The starting design was a 76-residue minibinder set against the organic hydroperoxide resistance protein OhrA from Deinococcus.

Target sequence: MTTSDAKPLFTATSDVQGGRTGQAQVGRDRLPVTLRPANSSAQGADPEELFAAGYASCFLSALQSVARRDGVTVGGTPQARAHVSLHQDPQGYSLSVLMQVYLPDTPLETGEALLRAAHAVCPYSRAVAGNVPVELELHAQPF

Starting binder sequence: QDIDYRNLELFVSIRPNGRAVIVMRDRRTGKEARYTREELKRAARKYRGSSRERRFYRAFRRQYRRYKGRDIEVSQ

Computed backbone of the complex, before any changes:
Amino acid sequence: MTTSDAKPLFTATSDVQGGRTGQAQVGRDRLPVTLRPANSSAQGADPEELFAAGYASCFLSALQSVARRDGVTVGGTPQARAHVSLHQDPQGYSLSVLMQVYLPDTPLETGEALLRAAHAVCPYSRAVAGNVPVELELHAQPF
Amino acid sequence: QDIDYRNLELFVSIRPNGRAVIVMRDRRTGKEARYTREELKRAARKYRGSSRERRFYRAFRRQYRRYKGRDIEVSQ
């Protein structure tokens, strides 16, 4: 029946040819990316690496947004290192995520609260909720 | 645990179930010590004078200060 009629804020489009070995044209600017499997020595990215980059970027944006909402100052440039793992079991393939974050000049209690709040509103976190386990780490030092 | 305090890495891990633990990792060896917030509070209360655990706790605080002067005080 009727779904939400809300107009999207925007839609991002990417094209892919092949698969784990292949080519992509990412976004409106058609940024070229060579796709290669994780075990290849070729220059390029695999699908889990692209997922990790998108998630880390979105997560940091969500974090800075909730920081502004809550009047919390985060100094310097926040950093994230996302690890996306591929697993196999008799039922098929699955993912897990480790999101490592460094927040300059931010008390650890404040930073932990920001990570939890960011995770609650981040579109990627919401997309994978209940399906992909996500562990968050707030590091006291940069990567 | 044979943690080399000169190579100490500190982070808060928030598990998928929402539970948080504090991890201290030796950067060279990858060896980890994991503490709940309650365990850290108990250690701080129990060993207020000179002791092996107090020396460890003081080294922990020096590492924290080295990385931006943050006080690691885990509530709950």
């Amino acid at each position: 029946m009727t779904t939400s009629d809300a107009k999207p804020l925007f839609t991002a489009t990417s094209d892919v040819q092949g698969g784990r070995t292949g080519q992509a044209q990412v976004g409106r600017d058609r940024l070229p990316v060579t796709l290669r499997p994780a075990n290849s020595s070729a220059q390029g990215a695999d699908p889990e690496e692209l997922f990790a980059a998108g998630y880390a970027s979105c997560f940091l944006s969500a974090l800075q947004s909730v920081a502004r909402r809550d009047g919390v100052t985060v100094g310097g440039t926040p950093q994230a290192r996302a690890h996306v793992s591929l697993h196999q079991d008799p039922q098929g393939y699955s993912l897990s995520v480790l999101m490592q974050v460094y927040l300059p000049d931010t008390p650890l209690e404040t930073g932990e609260a920001l990570l939890r709040a960011a995770h609650a509103v981040c579109p990627y976190s919401r997309a994978v909720a209940g399906n992909v386990p996500v562990e968050l780490e707030l590091h006291a030092q940069p990567f | 645990q044979d943690i080399d305090y000169r190579n100490l890495e500190l982070f808060v891990s928030i598990r998928p179930n929402g539970r948080a633990v504090i991890v201290m990792r030796d950067r060279r060896t990858g060896k980890e010590a994991r503490y709940t917030r309650e365990e850290l509070k108990r250690a701080a209360r129990k060993y207020r004078g000179s002791s092996r655990e107090r020396r460890f706790y003081r080294a922990f605080r020096r590492q924290y200060r080295r990385y931006k002067g943050r006080d690691i005080e885990v509530s709950q």

All structures and binding outcomes described here were computed, and none was measured.

The binder's first strand ran alongside a target strand, with backbone hydrogen bonds joining binder Leu10, Val12 and Ile14 to target Ala140, Leu138 and Leu136, respectively. Binder Phe11, Ser13, Arg15 and Pro16 added contacts along the target stretch from Pro133 to His139. At a neighbouring target helix, binder Arg37 formed a salt bridge with Glu112, and the backbone of binder Gly18 hydrogen-bonded to Arg116. The binder's second helix and the loop after it reached target Pro107, Leu108, Ala140 and Gln141. Each mutant was made from, and compared with, the best design so far, called the working design.

## Mutant 1: Y64L

Binder Tyr64, in the second helix, rested against target Leu108. With leucine there, the modelled interaction was essentially unchanged, and the mutation was not kept. Leu64 made no lasting contact, but the binder shifted and its Arg70 formed a salt bridge with target Glu112, which may have compensated.

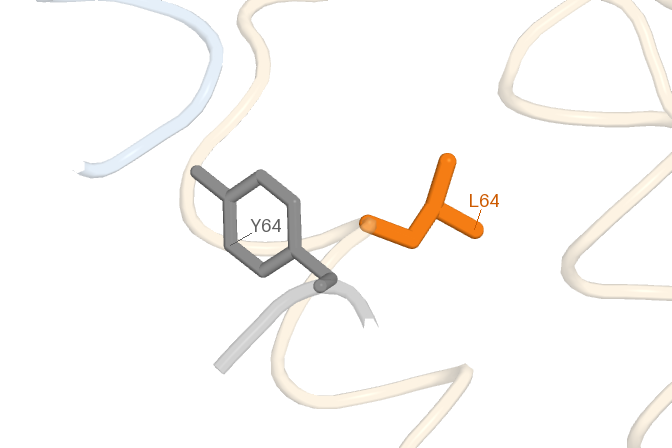
Y64L, with the old side chain gray and the new one orange; target residues, blue in close-ups, are too distant to appear here. Throughout, dashed lines are the polar contacts of just the one model drawn; the discussion ignores those that don't recur across predictions.

## Mutant 2: F11L, I14T, G18L, R70L

Binder Phe11 lay against target Glu137 and His139, and binder Ile14 against Glu112, Leu115, Arg116 and Leu136. Gly18 bonded to target Arg116, and Arg70 touched target Pro107. The four mutations were expected to reduce affinity greatly and were discarded. No reliable binding arrangement emerged. Lost nonpolar surface or crowding at position 18 could have contributed, but their effects were inseparable.

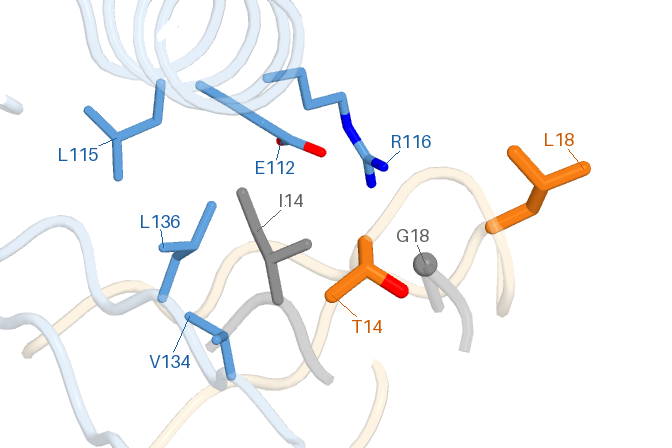
I14T and G18L, laid onto the earlier pose beside target Glu112, Leu115, Arg116 and Leu136.

## Mutant 3: S13D, Y64L, R70P, S75Q

Binder Ser13 hydrogen-bonded to target Glu135, Tyr64 and Arg70 met target Leu108 and Pro107, and Ser75 grazed target Glu109. The modelled interaction got weaker, so the starting design stayed. The mutant's placement was uncertain. Since Y64L alone had been tolerated, the other mutations probably contributed, perhaps through repulsion between Asp13 and target Glu135.

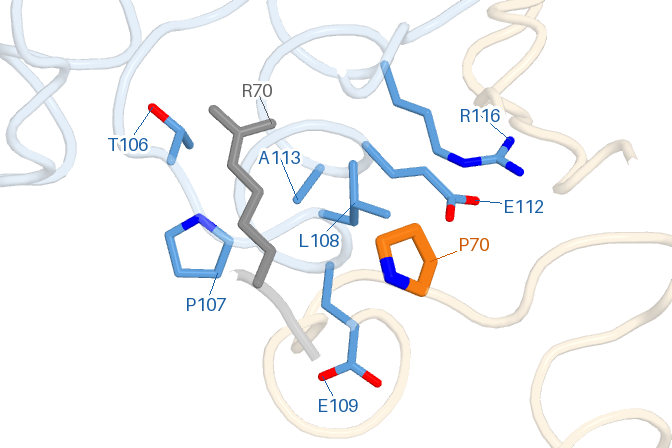
R70P, laid onto the earlier pose near target Pro107, Leu108, Glu109 and Glu112.

## Mutant 4: A20Y

Ala20, in the binder's second strand, only brushed target Glu112 and Arg116. Tyrosine was expected to reduce affinity and was not adopted. The binder no longer had a well-defined position, possibly because the ring was too large for the space beside the target helix.

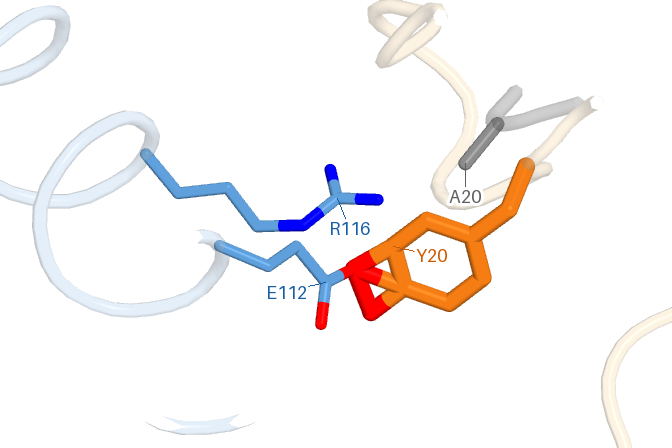
A20Y with target Glu112 and Arg116.

## Mutant 5: S75D

Ser75, near the binder's C terminus, made marginal contact with target Glu109. With aspartate the modelled interaction got stronger, and this mutant became the working design. The binder shifted, its Pro16 lost contact with target Val134, and Asp75 found no steady partner. These contacts did not explain the gain.

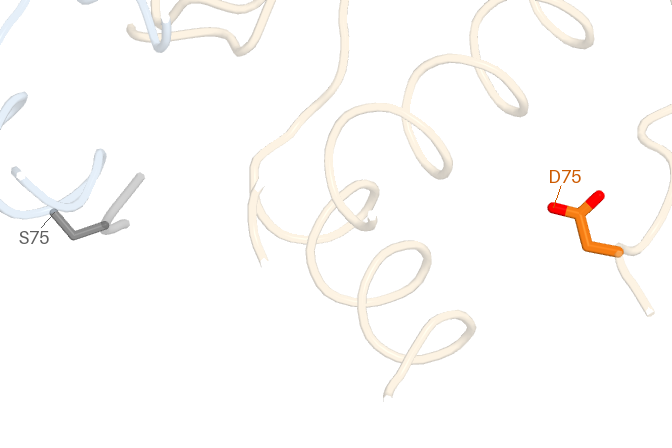
S75D, with the old binder laid onto the new pose and no target residue in range.

## Mutant 6: V12F, R37H, F56L, Y57F

Binder Val12 paired with the backbone of target Leu138, and Arg37 formed the salt bridge to target Glu112. Phe56 touched target Leu108, while Tyr57 skimmed target Gln141. The modelled interaction became much weaker, and the set was dropped. No dependable complex was predicted. A bulky ring in the paired strand and loss of the salt bridge were both plausible causes, neither tested alone.

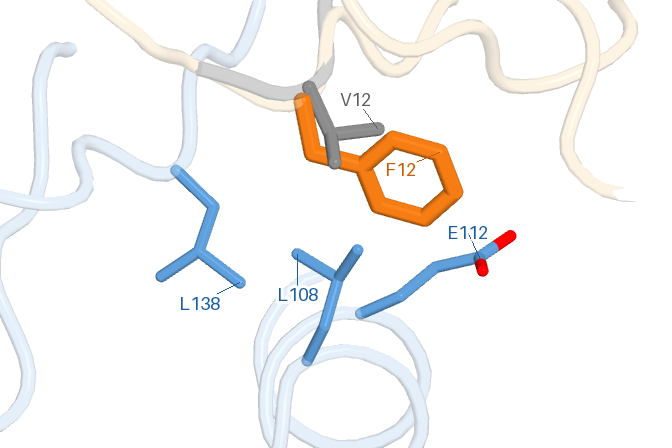
V12F with target Leu108, Glu112 and Leu138.

## Mutant 7: Y67W

In the working design, Tyr67 of the binder's second helix no longer held any steady target contact. Tryptophan was expected to enhance affinity greatly and was carried forward. Trp67 settled against target Leu108, Leu138, His139 and Ala140. Its larger indole ring probably spanned the surface between the target's helix and strand, burying nonpolar atoms that tyrosine had covered poorly.

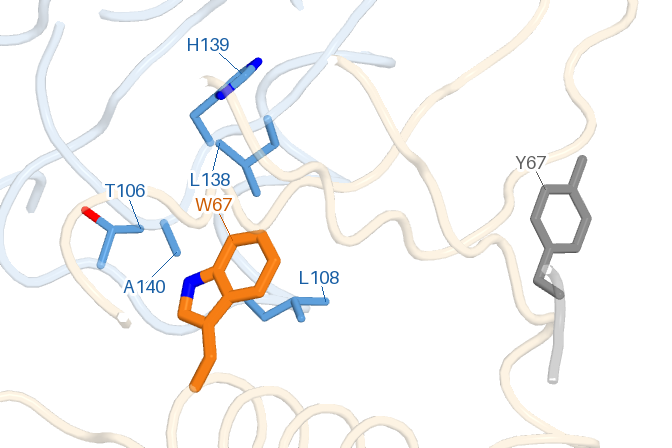
Y67W with target Leu108, Leu138, His139 and Ala140, the old binder laid onto the new pose.

## Mutant 8: Y57W

Binder Tyr57, in the same helix, also lacked a steady partner. Tryptophan here made the modelled interaction much weaker and was rejected. Trp57 made no lasting contact either. Binder Lys68 gained contact with target Leu108, but Leu10 stopped packing against target Ala140, suggesting that the larger ring disturbed the interface indirectly.

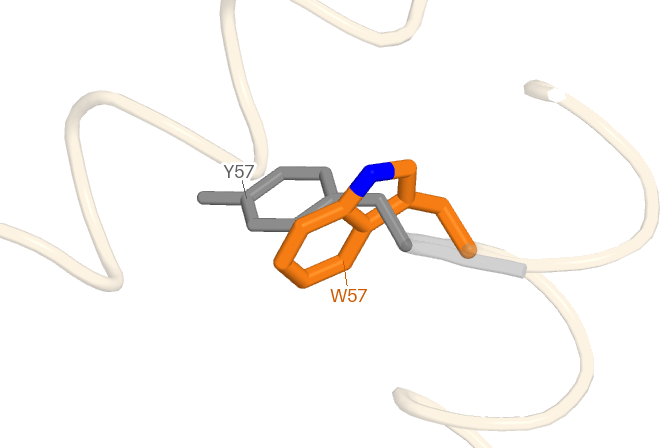
Y57W, with the old binder laid onto the new pose and no target residue nearby.

## Mutant 9: L8P, Y47G, K68R, I72S

All four positions lay in binder loops. Leu8 grazed target Gln141, Tyr47 had no steady partner, Lys68 brushed target Leu108 and Glu109, and Ile72 rested on target Asp105. Together the mutations were expected to enhance affinity, and all entered the working design. Arg68 hydrogen-bonded to the backbone of target Thr106 and lay against Thr106 and Pro107, while binder Phe60 reached target Leu108. Pro8 still grazed Gln141, and Gly47 and Ser72 held no contact. Arginine's hydrogen-bond donors suit an exposed backbone, although its contribution was not isolated.

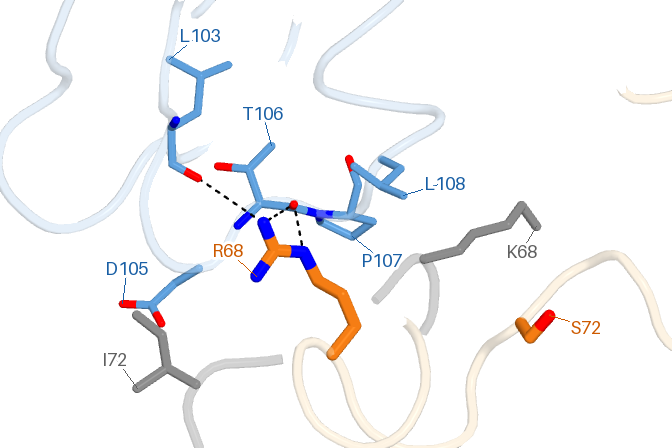
K68R and I72S near target Asp105, Thr106 and Pro107, the old binder laid onto the new pose.

## Mutant 10: S13D, R19Y, W67Y, D75S

Binder Ser13 bonded to target Glu135, Arg19 skimmed target Arg116, Trp67 covered target Leu108 and Ala140, and Asp75 had no steady partner. The modelled interaction got weaker, and the working design was retained. Asp13 lost the hydrogen bond, Tyr67 met Ala140 and Gln141 but not Leu108, and binder Pro16 left target Pro133 and Glu135. New contacts, including a bond from the Tyr19 backbone to Arg116, apparently did not compensate. Reversing two earlier gains may have mattered as much as the new charge beside Glu135.

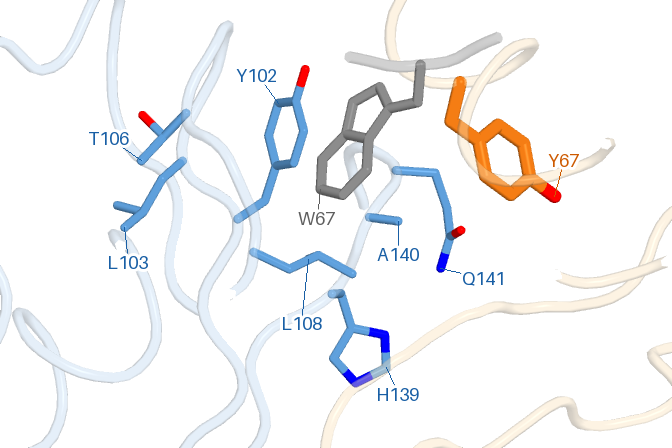
W67Y with target Leu108, His139, Ala140 and Gln141.

## Mutant 11: S51R

Binder Ser51, at the start of the second helix, made no sustained target contact. Arginine left predicted affinity about the same and was not kept. It found no partner either, as might be expected outside the interface.

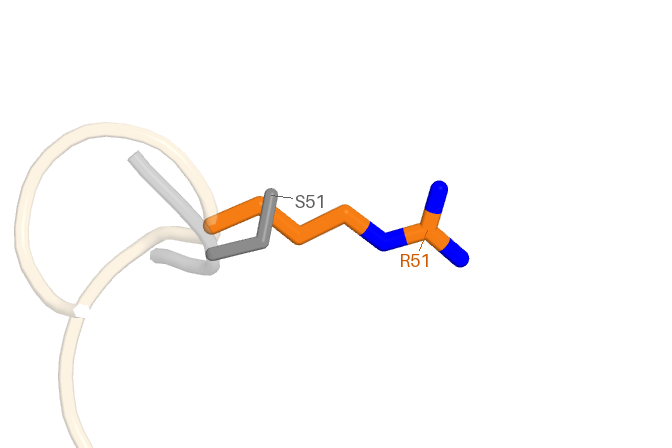
S51R, with no target residue close enough to draw.

## Mutant 12: P8L

Binder Pro8, just before the first strand, lightly touched target Gln141. Restoring leucine was expected to reduce affinity, so proline stayed. Leu8 touched Gln141 just as lightly, but binder Phe60 and Arg68 lost their packing against target Leu108 and Pro107, respectively. Proline's restricted backbone may therefore have helped to position other parts of the binder.

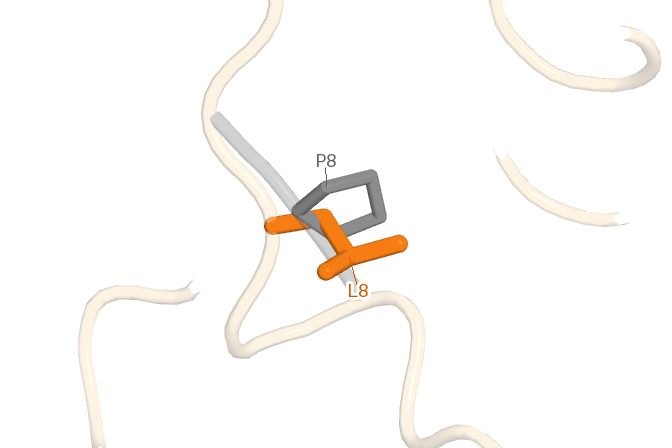
P8L, with no target residue close enough to draw.

## Mutant 13: E9Q, F11N, R68H, E73R

Binder Glu9 grazed target Gln141, Phe11 covered target Glu137 and His139, Arg68 engaged target Thr106 and Pro107, and Glu73 had no steady partner. This combination weakened the modelled interaction and was set aside. Gln9 gained a hydrogen bond to His139, Asn11 kept phenylalanine's neighbours, and His68 bonded to the backbone of target Leu108 instead of Thr106. The new polar contacts may not have repaid the loss of the phenyl ring or the arginine.

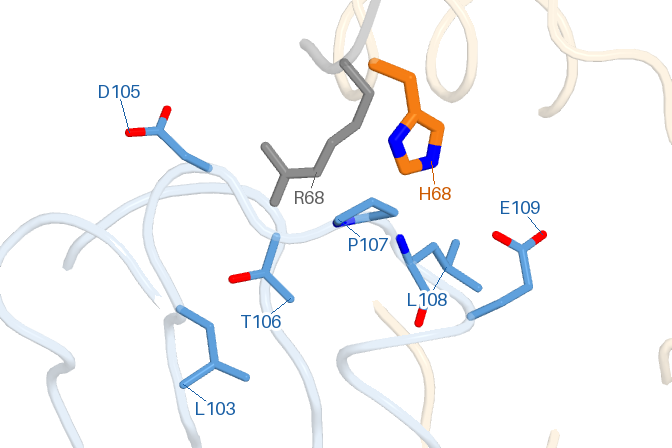
R68H with target Thr106, Pro107, Leu108 and Glu109.

## Mutant 14: V21E, S50D, E53D, Q63R

Binder Val21 lay in the second strand, Ser50 in a loop, and Glu53 and Gln63 in the second helix, all without steady target contacts. The modelled interaction got stronger, and all four mutations were carried forward. None of the new residues engaged the target steadily. Binder Tyr64 gained contact with target Glu109, while Arg68 lost its packing against target Pro107. The benefit was presumably indirect and could not be assigned to one mutation.

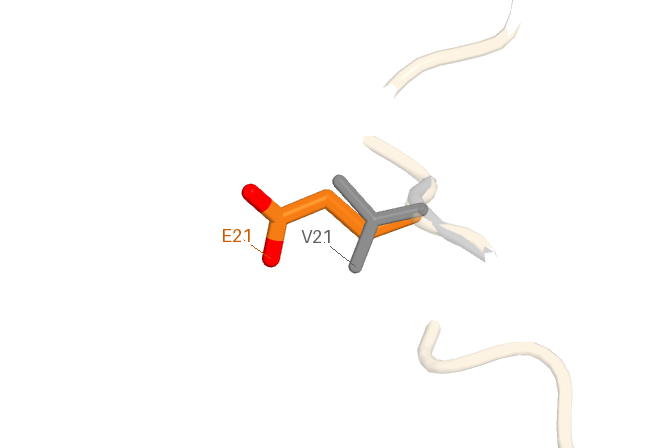
V21E, with no target residue in range.

## Mutant 15: I14Y

Binder Ile14 lay against target Arg116 and Leu136 and paired with the Leu136 backbone. Tyrosine made little difference to predicted affinity, and isoleucine was retained. Tyr14 preserved the pairing, hydrogen-bonded to target Glu112 and reached Leu115. However, binder Gly18 lost its bond to Arg116, and Pro16 and Phe60 left target Glu135 and Leu108. Gains and losses appeared to cancel.

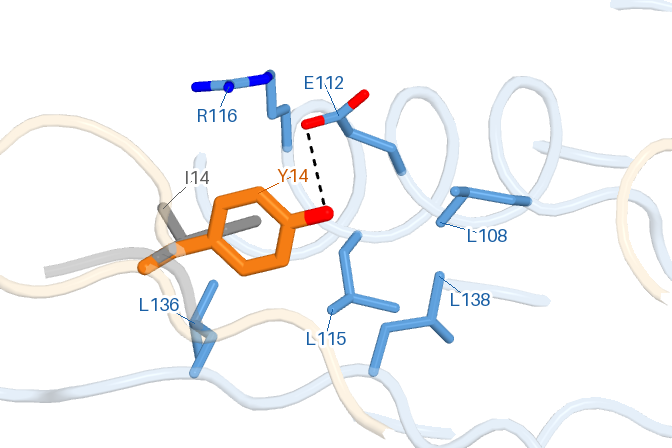
I14Y with target Glu112, Leu115, Arg116 and Leu136.

## Mutant 16: P16Y

Pro16, in the loop after the binder's first strand, nestled against target Pro133, Val134 and Glu135. The mutation was expected to reduce affinity and was discarded. Tyr16 touched only Pro133, and binder Ile14 lost its packing against target Leu136, although Arg15 picked up Glu135. The compact, rigid proline probably fitted this turn better.

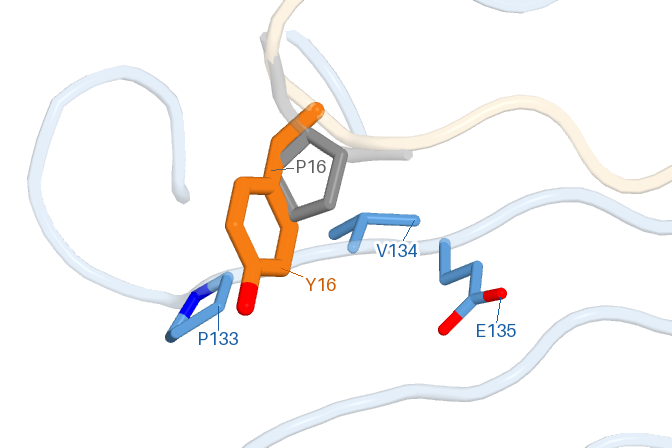
P16Y with target Pro133, Val134 and Glu135.

## Mutant 17: R25Y

Binder Arg25, in the second strand, made only glancing contact with target Glu137. With tyrosine the modelled interaction got weaker, so arginine stayed. Tyr25 had no steady partner, though binder Arg15 gained a salt bridge to target Glu135 and Arg63 a hydrogen bond to target Gln141. Those contacts did not explain the loss, but removing positive charge near an acidic strand might.

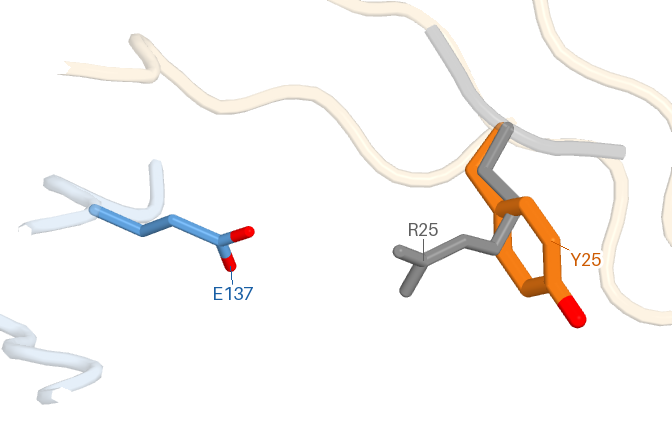
R25Y with target Glu137.

## Mutant 18: F11V, R27K, W67F, S72L

Binder Phe11 covered target Glu137 and His139, while Arg27 and Ser72 brushed target Gln141 and Glu109. Trp67 by now contacted target Pro107, Leu108 and Leu138 through Ala140, and hydrogen-bonded to the Thr106 backbone. The set was expected to reduce affinity and was not adopted. Val11 and Phe67 kept the same packing partners, but phenylalanine, lacking the indole NH, lost the Thr106 bond. Binder Leu10 also lost its backbone bond to Ala140, and Phe60 left Leu108. Despite new contacts elsewhere, smaller side chains and a frayed strand pairing may have loosened the fit.

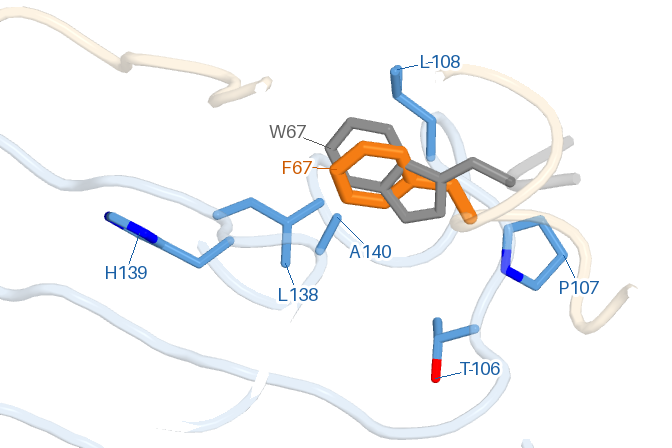
W67F with target Thr106, Pro107, Leu108, Leu138, His139 and Ala140.

## Mutant 19: F11H

Binder Phe11, lying across target Glu137 and His139, was here changed alone. The modelled interaction got weaker, and phenylalanine was kept. His11 retained both neighbours and added a hydrogen bond to Glu137, while binder Glu9 and Arg63 reached target Gln141. Because a polar group must give up water to form such a bond, the larger nonpolar ring was probably worth more.

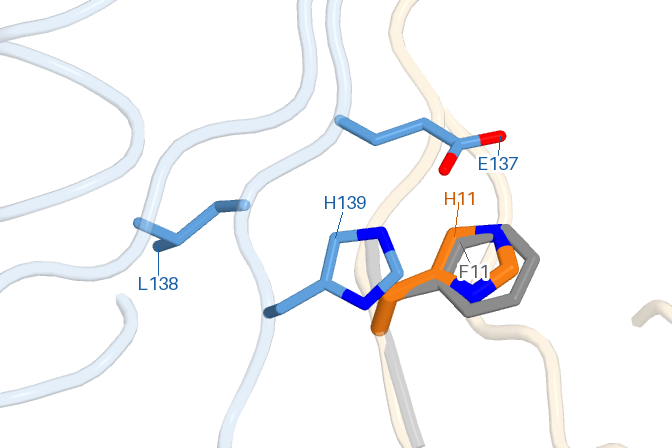
F11H with target Glu137, Leu138 and His139.

## The final design

The best design was mutant 14, which carried L8P, V21E, Y47G, S50D, E53D, Q63R, Y67W, K68R, I72S and S75D. Its interface was predicted with confidence, and its modelled interaction was much stronger than that of the starting design.

Final binder sequence: QDIDYRNPELFVSIRPNGRAEIVMRDRRTGKEARYTREELKRAARKGRGDSRDRRFYRAFRRRYRRWRGRDSEVDQ

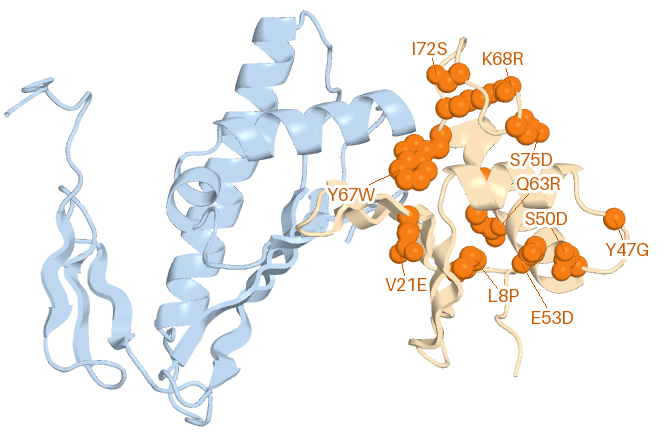
The final complex, with the target pale blue, the binder pale orange and side chains that differ from the start as orange spheres.

The predictions favored a binder strand paired through Leu10, Val12 and Ile14 with the target backbone from Leu136 to Ala140. Along it, they preferred a nonpolar aromatic ring at position 11 and a compact proline at 16, while position 14 accepted isoleucine or tyrosine. Binder Ser13, Gly18 and Arg37 supplied polar links to target Glu135, Arg116 and Glu112, although none was mutated alone.

The largest gain came from tryptophan at binder position 67, which covered target Leu108 and Leu138 through Ala140 and, in the final design, bonded to the Thr106 backbone. Binder Phe60 and Tyr64 joined it around Leu108. With little or no direct contact, binder Pro8, Arg25 and Asp75 were also preferred to the alternatives tried.

The predictions disfavored tyrosine at binder positions 16, 20 and 25, tryptophan at 57 and histidine at 11. Aspartate at 13, beside target Glu135, was suspect too, though it appeared only in combinations. Overall, they favored intact strand pairing and broad nonpolar coverage, with extra bulk placed where the target had a surface to receive it.